A serine at the head of a helix, which in acyl carrier proteins normally bears the phosphopantetheine arm, lay in the site addressed by this antibody Fv. The target was an acyl carrier protein from Burkholderia. All structures and binding effects were predicted by computer, not measured.

Target: MSNQSILEKVQIIVAHALDVAATDVSPEKSFRRDFRADSLDSVEIIMAIEDEFGIEFDQDTAARIDTVGELVAAIEQVQAPKCDASA

Starting Fv: VH: EVQLVESGPALVKPTQTLTLTCSFSGFSLSKPILVISWIRQPPGKALEWLALILFYKDIDYITYSSSLKTRLTISKDTSKSQVVLTMTNMDPVDTATYYCARIETTIRRTERRFDLWGRGTLVTVSS VL: QPVLTQPPSASGTPGQRVTISCSGSSSNIGRNYVSWYQQVPGTAPKLLIYGNSNRPSGVPDRFSGSKSATSASLAISGLQSEDEADYYCAARSPETSEILVFGGGTKLTVL

This is the structural model for those sequences.
């Protein structure tokens, strides 16, 4: 069981994938504008996140994520308990 | 036993559309990602990157050379383990050996490299 | 105007050390790892160096790579006749948005 927050784990993954300092990976940063991520970068980050958290993003969610904060929020939403009312 | 093999016509006429196929074997499409790229080399000249397609969860992520993007289309056929490149309006200057190559996955963006190449296929564009 | 510039040719005699340069910018070579490809005439390119200085399995240790802020270098020590080939550097080029950009190539002749 990890003591690291979702943000801390995201920072480690993104910093490694994009070869930047983890402290530069703050919630307001945009993958495209601030880190100049391309399509391959985006898939590698999404894949690493899915493996780390044991989750799976749908295509629309993955396509809309542009900031570090949005990625964290998306992880939180997938991990949140779901009501069984959505049949 | 990991292999990439290019196939297509050896000769096309000017204005015709070129279709090239890259067949791959010896690695699983169910692995995290597979990244296939096309590179060409005119006789006696430098390598030129053309296009890239990425396999991840049956979603295509596609990138083209900016100078050629209006002429290029890349697609995949996972049932045949193939990637297809189409290049429109061929011209004699497009005469080249065309290679498909794999970018090694699960690496940092700063460490990208073509770790596996096909043998290449020569395409001559002549009237 | 090429993004990565290499001398068009280089030469050496067996046993010598030869260096091939690759000039770029701080945004490509300076911030990205460089790879090198060897192409023996009539064959496909093969990966020779990645991550600036790492050799894939099967590449002899007489091949070495290094870089500075705007350039990279491939060195071949103990030159052998089979090293006669074309050599290409490559790096990610953010300014062109390309996954990798190749240098113009250097034809190495073993005299």
């Amino acid at each position: 069981m990890s003591n690291q927050s979702i943000l801390e784990k995201v920072q480690i993954i993104v910093a490694h994938a994009l070869d930047v300092a983890a402290t530069d990976v703050s919630p307001e940063k945009s993958f495209r504008r601030d880190f100049r991520a391309d399509s391959l970068d985006s898939v590698e980050i999404i894949m690493a996140i899915e493996d780390e958290f044991g989750i799976e993003f749908d295509q629309d969610t993955a396509a809309r994520i542009d900031t570090v904060g949005e990625l964290v929020a998306a992880i939180e939403q997938v991990q949140a308990p779901k009501c069984d009312a959505s049949a | 036993e990991v292999q990439l093999v290019e196939s297509g016509p050896a000769l096309v006429k000017p204005t015709q559309t070129l279709t090239l196929t890259c067949s791959f074997s010896g690695f699983s499409l169910s692995k995290p990602i597979l990244v296939i790229s096309w590179i060409r080399q005119p006789p006696g000249k430098a390598l030129e990157w053309l296009a890239l397609i990425l396999f991840y969860k049956d979603i295509d992520y596609i990138t083209y050379s900016s100078s050629l993007k209006t002429r290029l289309t890349i697609s995949k056929d996972t049932s045949k383990s193939q990637v297809v490149l189409t290049m429109t309006n061929m011209d004699p200057v497009d005469t080249a050996t065309y290679y498909c190559a794999r970018i090694e996955t699960t690496i940092r963006r700063t460490e990208r490299r073509f770790d596996l190449w096909g043998r290449g296929t020569l395409v001559t564009v002549s009237s | 105007q090429p993004v990565l510039t290499q001398p068009p040719s280089a030469s050496g005699t067996p046993g010598q050390r030869v260096t091939i340069s690759c000039s770029g910018s701080s945004s490509n070579i300076g911030r990205n790892y460089v790879s090198w490809y060897q192409q023996v005439p009539g064959t496909a390119p093969k990966l020779l160096i990645y991550g600036n200085s790492n050799r894939p399995s099967g590449v002899p240790d007489r091949f070495s790579g290094s870089k500075s802020a705007t350039s990279a270098s491939l060195a071949i020590s103990g030159l052998q006749s089979e090293d006669e080939a074309d050599y290409y550097c490559a790096a990610r080029s953010p300014e062109t948005s390309e996954i990798l950009v190749f240098g113009g190539g250097t034809k190495l002749t073993v005299l």

Numbering runs sequentially along each chain. Binder residues are marked HC (heavy chain) or LC (light chain), and unmarked residues belong to the target. That serine, S39, lay between acidic D38 and D41, near hydrophobic L40, V43 and M47. Each mutant was built on the reference, the best design so far, initially the starting Fv.

The first mutant combined R to D at HC position 112 with I to L at LC position 99. The CDR-H3 arginine had formed salt bridges with D38 and D41 and rested on L40, while the isoleucine had grazed D38. With these mutations, predicted binding went down sharply. No reliable pose emerged, plausibly because an acid now faced acids.

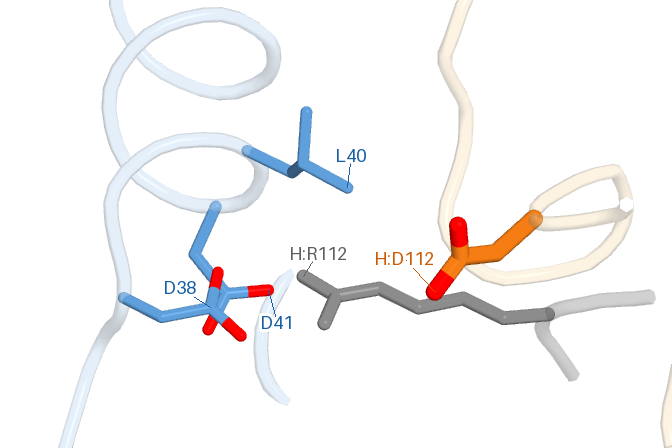
R to D at HC 112 beside D38, L40 and D41, with the old side chain gray, the new orange and target residues blue. In every panel, a dashed line is a polar contact in that particular model; a bond that most other predictions lack is treated as absent in the text.

Next came R to M at HC position 109 and R to K at HC position 112. HC R109 had paired with D41, packed against L18 and hydrogen-bonded to the backbones of A17, L18, F35 and R36. Through these mutations, predicted affinity held steady. In a shifted pose, the methionine leaned on A17 and the lysine kept the arginine's contacts, suggesting that either positive side chain could serve at HC 112.

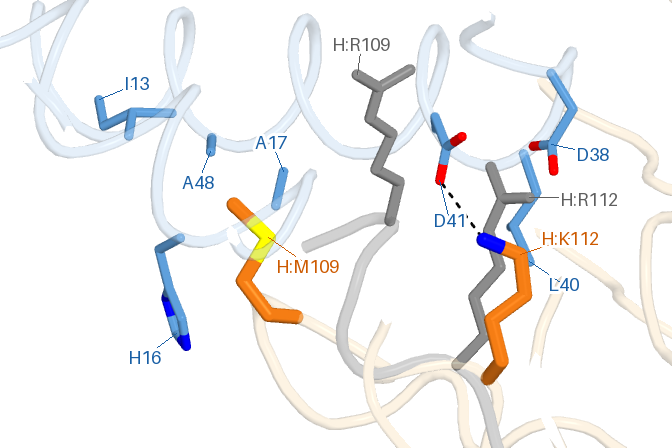
R to M at HC 109 and R to K at HC 112, overlaid in the new pose near A17, D38 and D41.

R to N at LC position 92 accompanied T to L at LC position 96. The CDR-L3 arginine had engaged D38, D41 and the R36 backbone, and the threonine had no lasting contact. Recognition was expected to continue unaltered. The asparagine hydrogen-bonded to D38, so a positive charge there seemed dispensable.

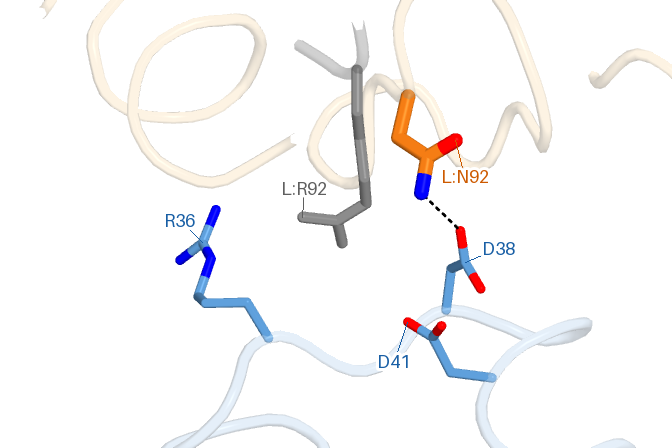
R to N at LC 92 with R36, D38 and D41.

R to T at HC position 109 and R to E at LC position 92 replaced arginines that shared D41. Modelled binding dropped steeply, leaving no trustworthy pose. Lost reach and a new acid near D38 could both have contributed.

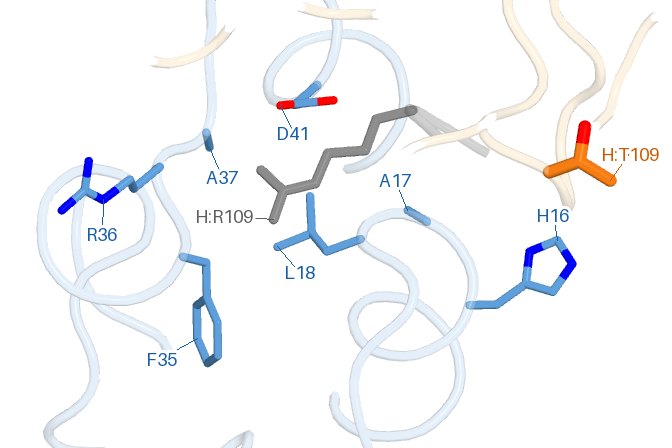
R to T at HC 109, laid onto the reference pose near A17, F35 and D41.

Y to V at HC position 56 came with R to H at HC position 112, the partner of D38 and D41. The CDR-H2 tyrosine had covered V43 and M47 and hydrogen-bonded to E50. Predicted affinity fell heavily, and the pose was uncertain. Valine offers less surface, and histidine, mostly neutral, probably replaced the charge poorly.

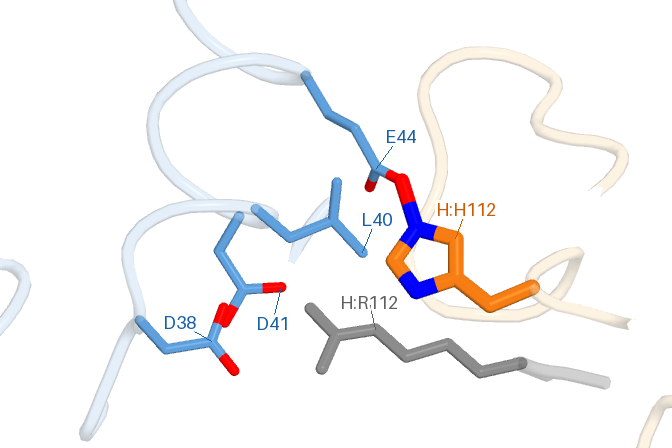
R to H at HC 112 with D38, L40, D41 and E44.

I to D at HC position 33, where CDR-H1 had rested on M47, was paired with R to D at HC position 112. Recognition was predicted to deteriorate. The pose moved, HC D33 only brushed M47, and HC D112 found no stable partner. Added negative charge probably suited neither the methionine nor the acidic patch.

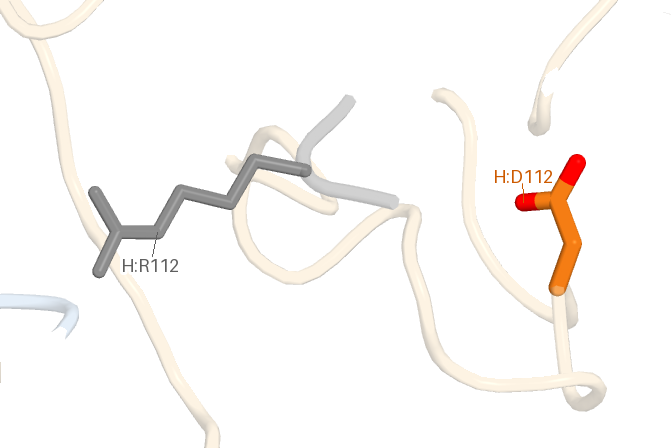
R to D at HC 112, with the reference laid onto the new pose.

L to M at HC position 54 joined T to S at HC position 106. The leucine had packed against L40 and V43, while the threonine had no regular partner. Computed binding stayed put. Methionine, similarly hydrophobic, kept that packing, and the serine skimmed E44. LC R92 lost its contacts, again appearing dispensable.

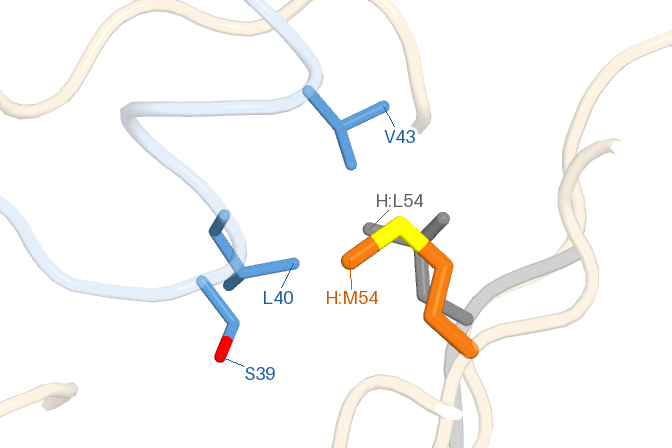
L to M at HC 54 with S39, L40 and V43.

I to G at HC position 107 was tried with R to S at LC position 31. The isoleucine had just reached E44, and the arginine had made no steady contact. Predicted affinity rose, and this mutant became the reference. The glycine lightly touched H16, A17 and E44, and LC Y33 gained a hydrogen bond and packing with D19. Glycine may have let CDR-H3 settle, though neither mutation was tested alone.

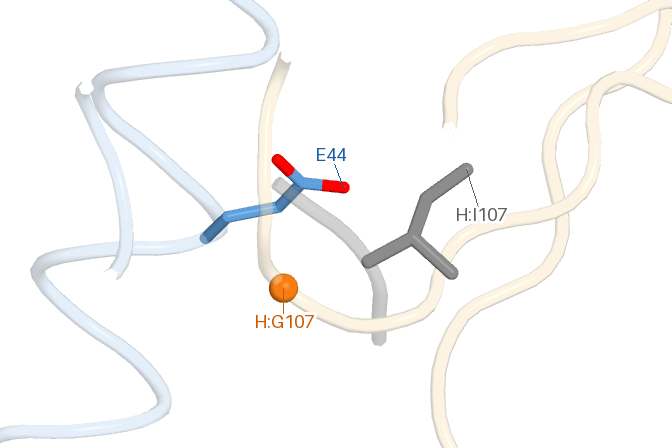
I to G at HC 107 beside E44.

R to Q at HC position 109 and R to E at HC position 112 altered the CDR-H3 partners of D41. Modelled recognition deteriorated severely, with no dependable pose. The loop had traded positive charge for negative, which the aspartates likely repelled.

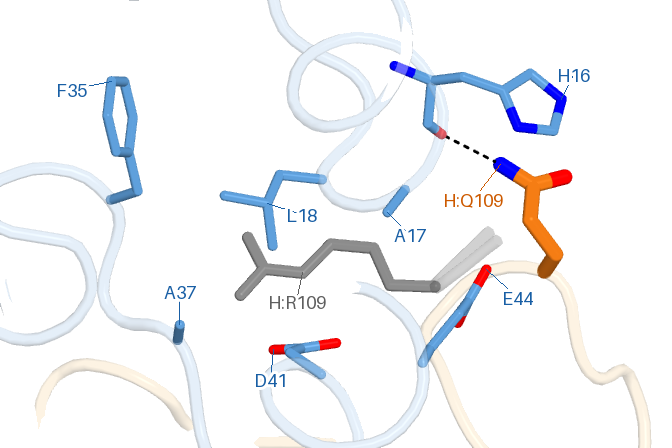
R to Q at HC 109 near A17, F35, D41 and E44.

Y to R at HC position 56 replaced the ring over V43 and M47, while R to N at HC position 112 replaced the link to D38 and D41. Predicted binding went down. HC R56 kept M47 and formed salt bridges with E50 and D51, and HC N112 hydrogen-bonded to E44. These gains apparently did not repay the contacts surrendered.

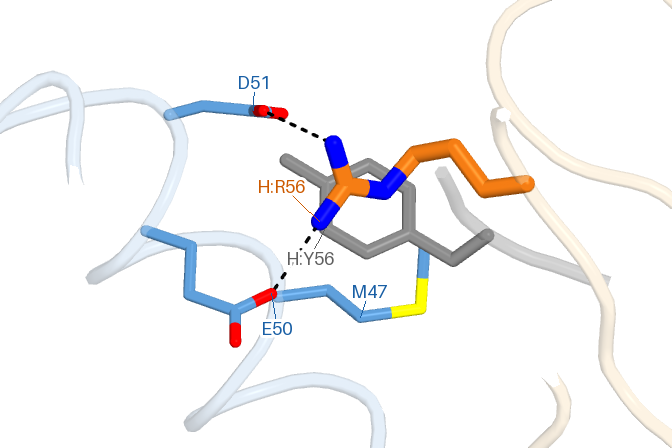
Y to R at HC 56, overlaid in the new pose with M47, E50 and D51.

I to H at HC position 59, previously just touching Q59, came with R to S at HC position 109, which had reached D41. Computed affinity fell. The histidine packed against and hydrogen-bonded to Q59, but the serine kept only the backbone bond to A17. It was probably too short to replace the arginine's network.

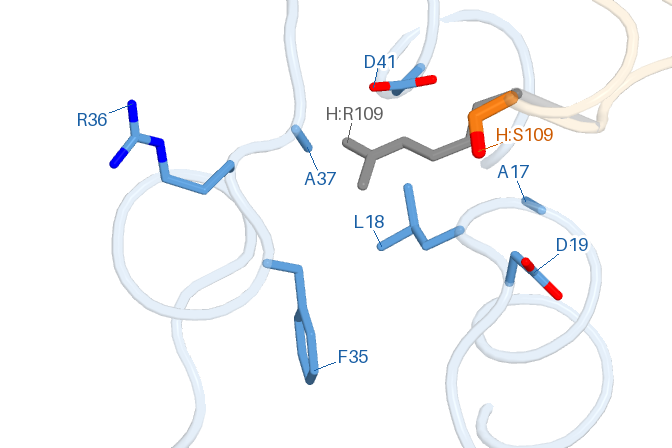
R to S at HC 109 near A17, F35, R36 and D41.

G to M at HC position 107, lightly touching H16, A17 and E44, was combined with R to I at HC position 109, another partner of A17. Recognition was expected to weaken. The methionine found no lasting contact, and the isoleucine moved to L40, V43 and E44. The loop had apparently rearranged, giving up its contacts with A17 and D19.

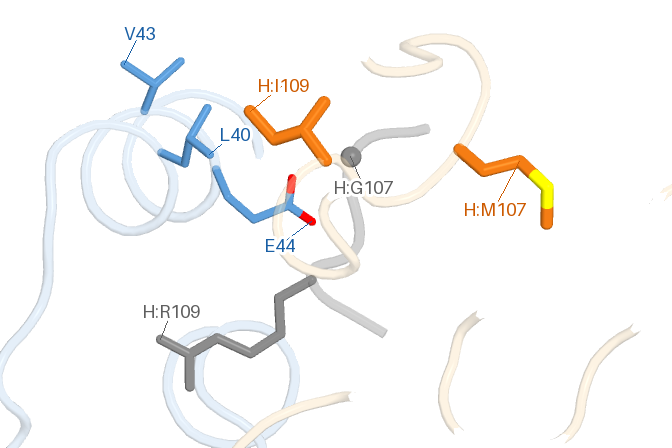
G to M at HC 107 and R to I at HC 109, overlaid in the new pose with L40, V43 and E44.

I to K at HC position 33, then packed on V43 and M47, accompanied R to E at HC position 109, beside D41. Modelled binding declined. The lysine kept M47 and paired with E44, but the glutamate held nothing steadily, perhaps repelled by D41.

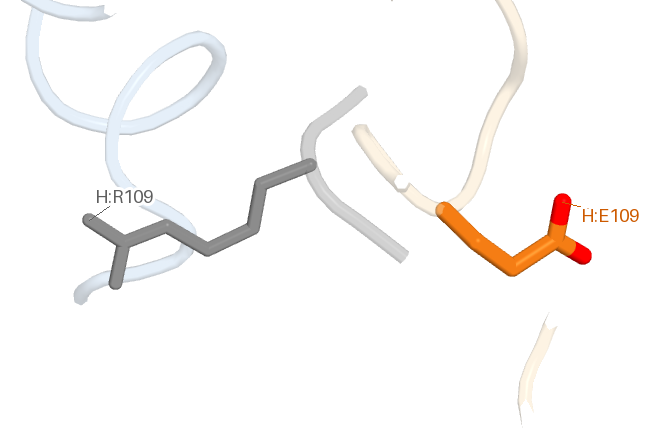
R to E at HC 109, with the reference laid onto the new pose.

I to L at HC position 103 went with P to A at LC position 94. The isoleucine had skimmed L40, and the proline had no stable contact. Predicted affinity rose, making this the reference. The leucine still skimmed L40, the alanine brushed R36, and HC R109 regained packing on D41, while LC Y33 lost D19. These contacts did not clearly explain the gain.

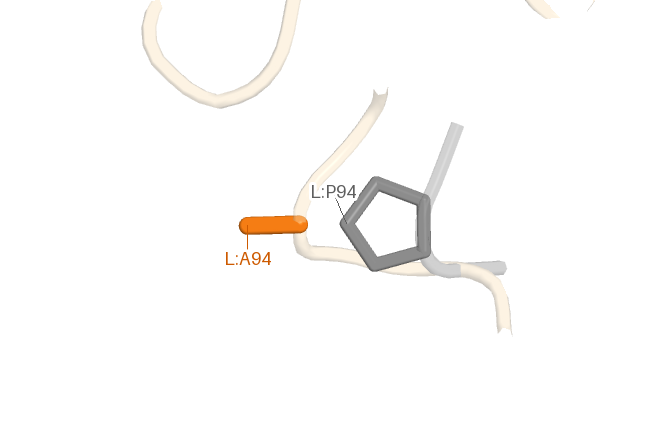
P to A at LC 94, with the earlier design laid onto the new pose.

Y to F at HC position 56 removed the hydroxyl bonded to E50 from the ring on V43 and M47, alongside E to A at LC position 98, which had no steady partner. Recognition was predicted to improve, and both mutations entered the reference. The phenylalanine added I46 to its packing, and HC K57 gained hydrogen bonds to F57 and Q59. A better-seated ring or one less acid facing an acidic target may have helped.

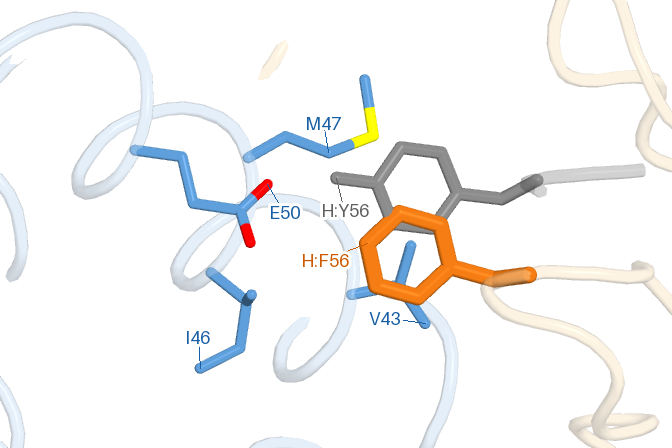
Y to F at HC 56 with V43, I46, M47 and E50.

L to P at HC position 103, grazing L40, came with R to Q at HC position 112, by then paired with E44 as well as D38 and D41. Computed binding went down. The proline packed against L40, but the glutamine merely brushed D38, L40 and D41, so the missing charge was the likelier cause.

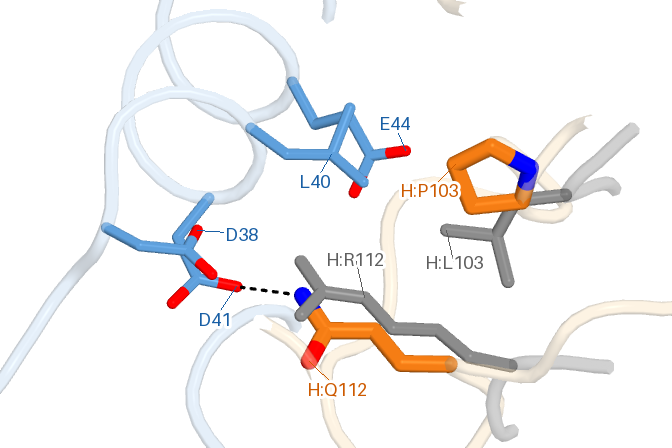
L to P at HC 103 and R to Q at HC 112 with D38, L40, D41 and E44.

I to L at HC position 33, resting on M47, was paired with T to S at HC position 105, lightly touching L40 and E44. Predicted affinity held steady, and the reference stood. The leucine covered V43 and M47, and the serine hydrogen-bonded to E44, seemingly an even exchange.

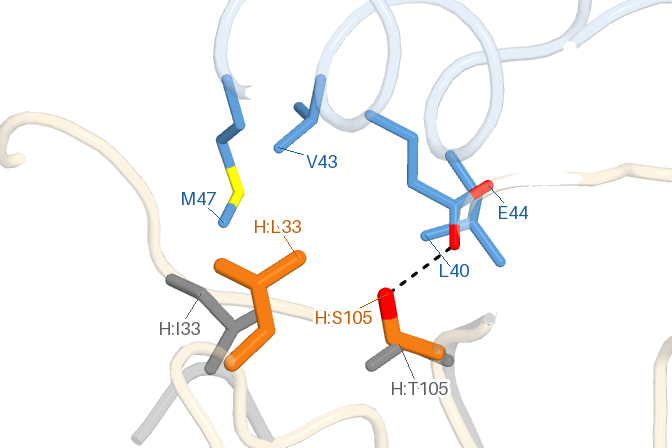
I to L at HC 33 and T to S at HC 105 with L40, V43, E44 and M47.

The best design carried HC F56, L103 and G107 with LC S31, A94 and A98. It was predicted to bind far better than the start, with a confidently modelled interface.

Final Fv: VH: EVQLVESGPALVKPTQTLTLTCSFSGFSLSKPILVISWIRQPPGKALEWLALILFFKDIDYITYSSSLKTRLTISKDTSKSQVVLTMTNMDPVDTATYYCARLETTGRRTERRFDLWGRGTLVTVSS VL: QPVLTQPPSASGTPGQRVTISCSGSSSNIGSNYVSWYQQVPGTAPKLLIYGNSNRPSGVPDRFSGSKSATSASLAISGLQSEDEADYYCAARSAETSAILVFGGGTKLTVL

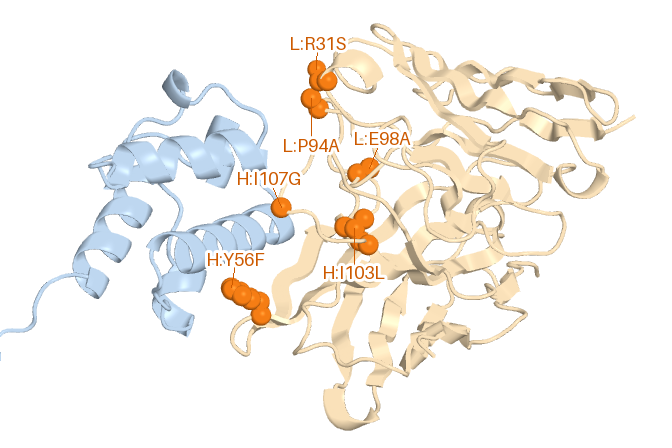
The final complex, target pale blue and binder pale orange, with side chains that differ from the start as orange spheres.

The predictions favored a long positive side chain at HC 112, facing D38, D41 and E44: every mutant lacking arginine or lysine there did worse, although each carried another mutation. They favored arginine at HC 109, reaching D41 and the nearby backbone, with methionine tolerated alongside HC K112. The hydrophobic face of L40, V43, I46 and M47 suited nonpolar side chains at HC 33 and 54 and an aromatic ring at HC 56, with HC Y61 on S39 and V43 and HC K57 pairing with E50 and E56. Glycine at HC 107 belonged to a favored pair. The changes to avoid were acids facing D38 and D41, shortened or neutral replacements at HC 112, and charged residues on the hydrophobic face.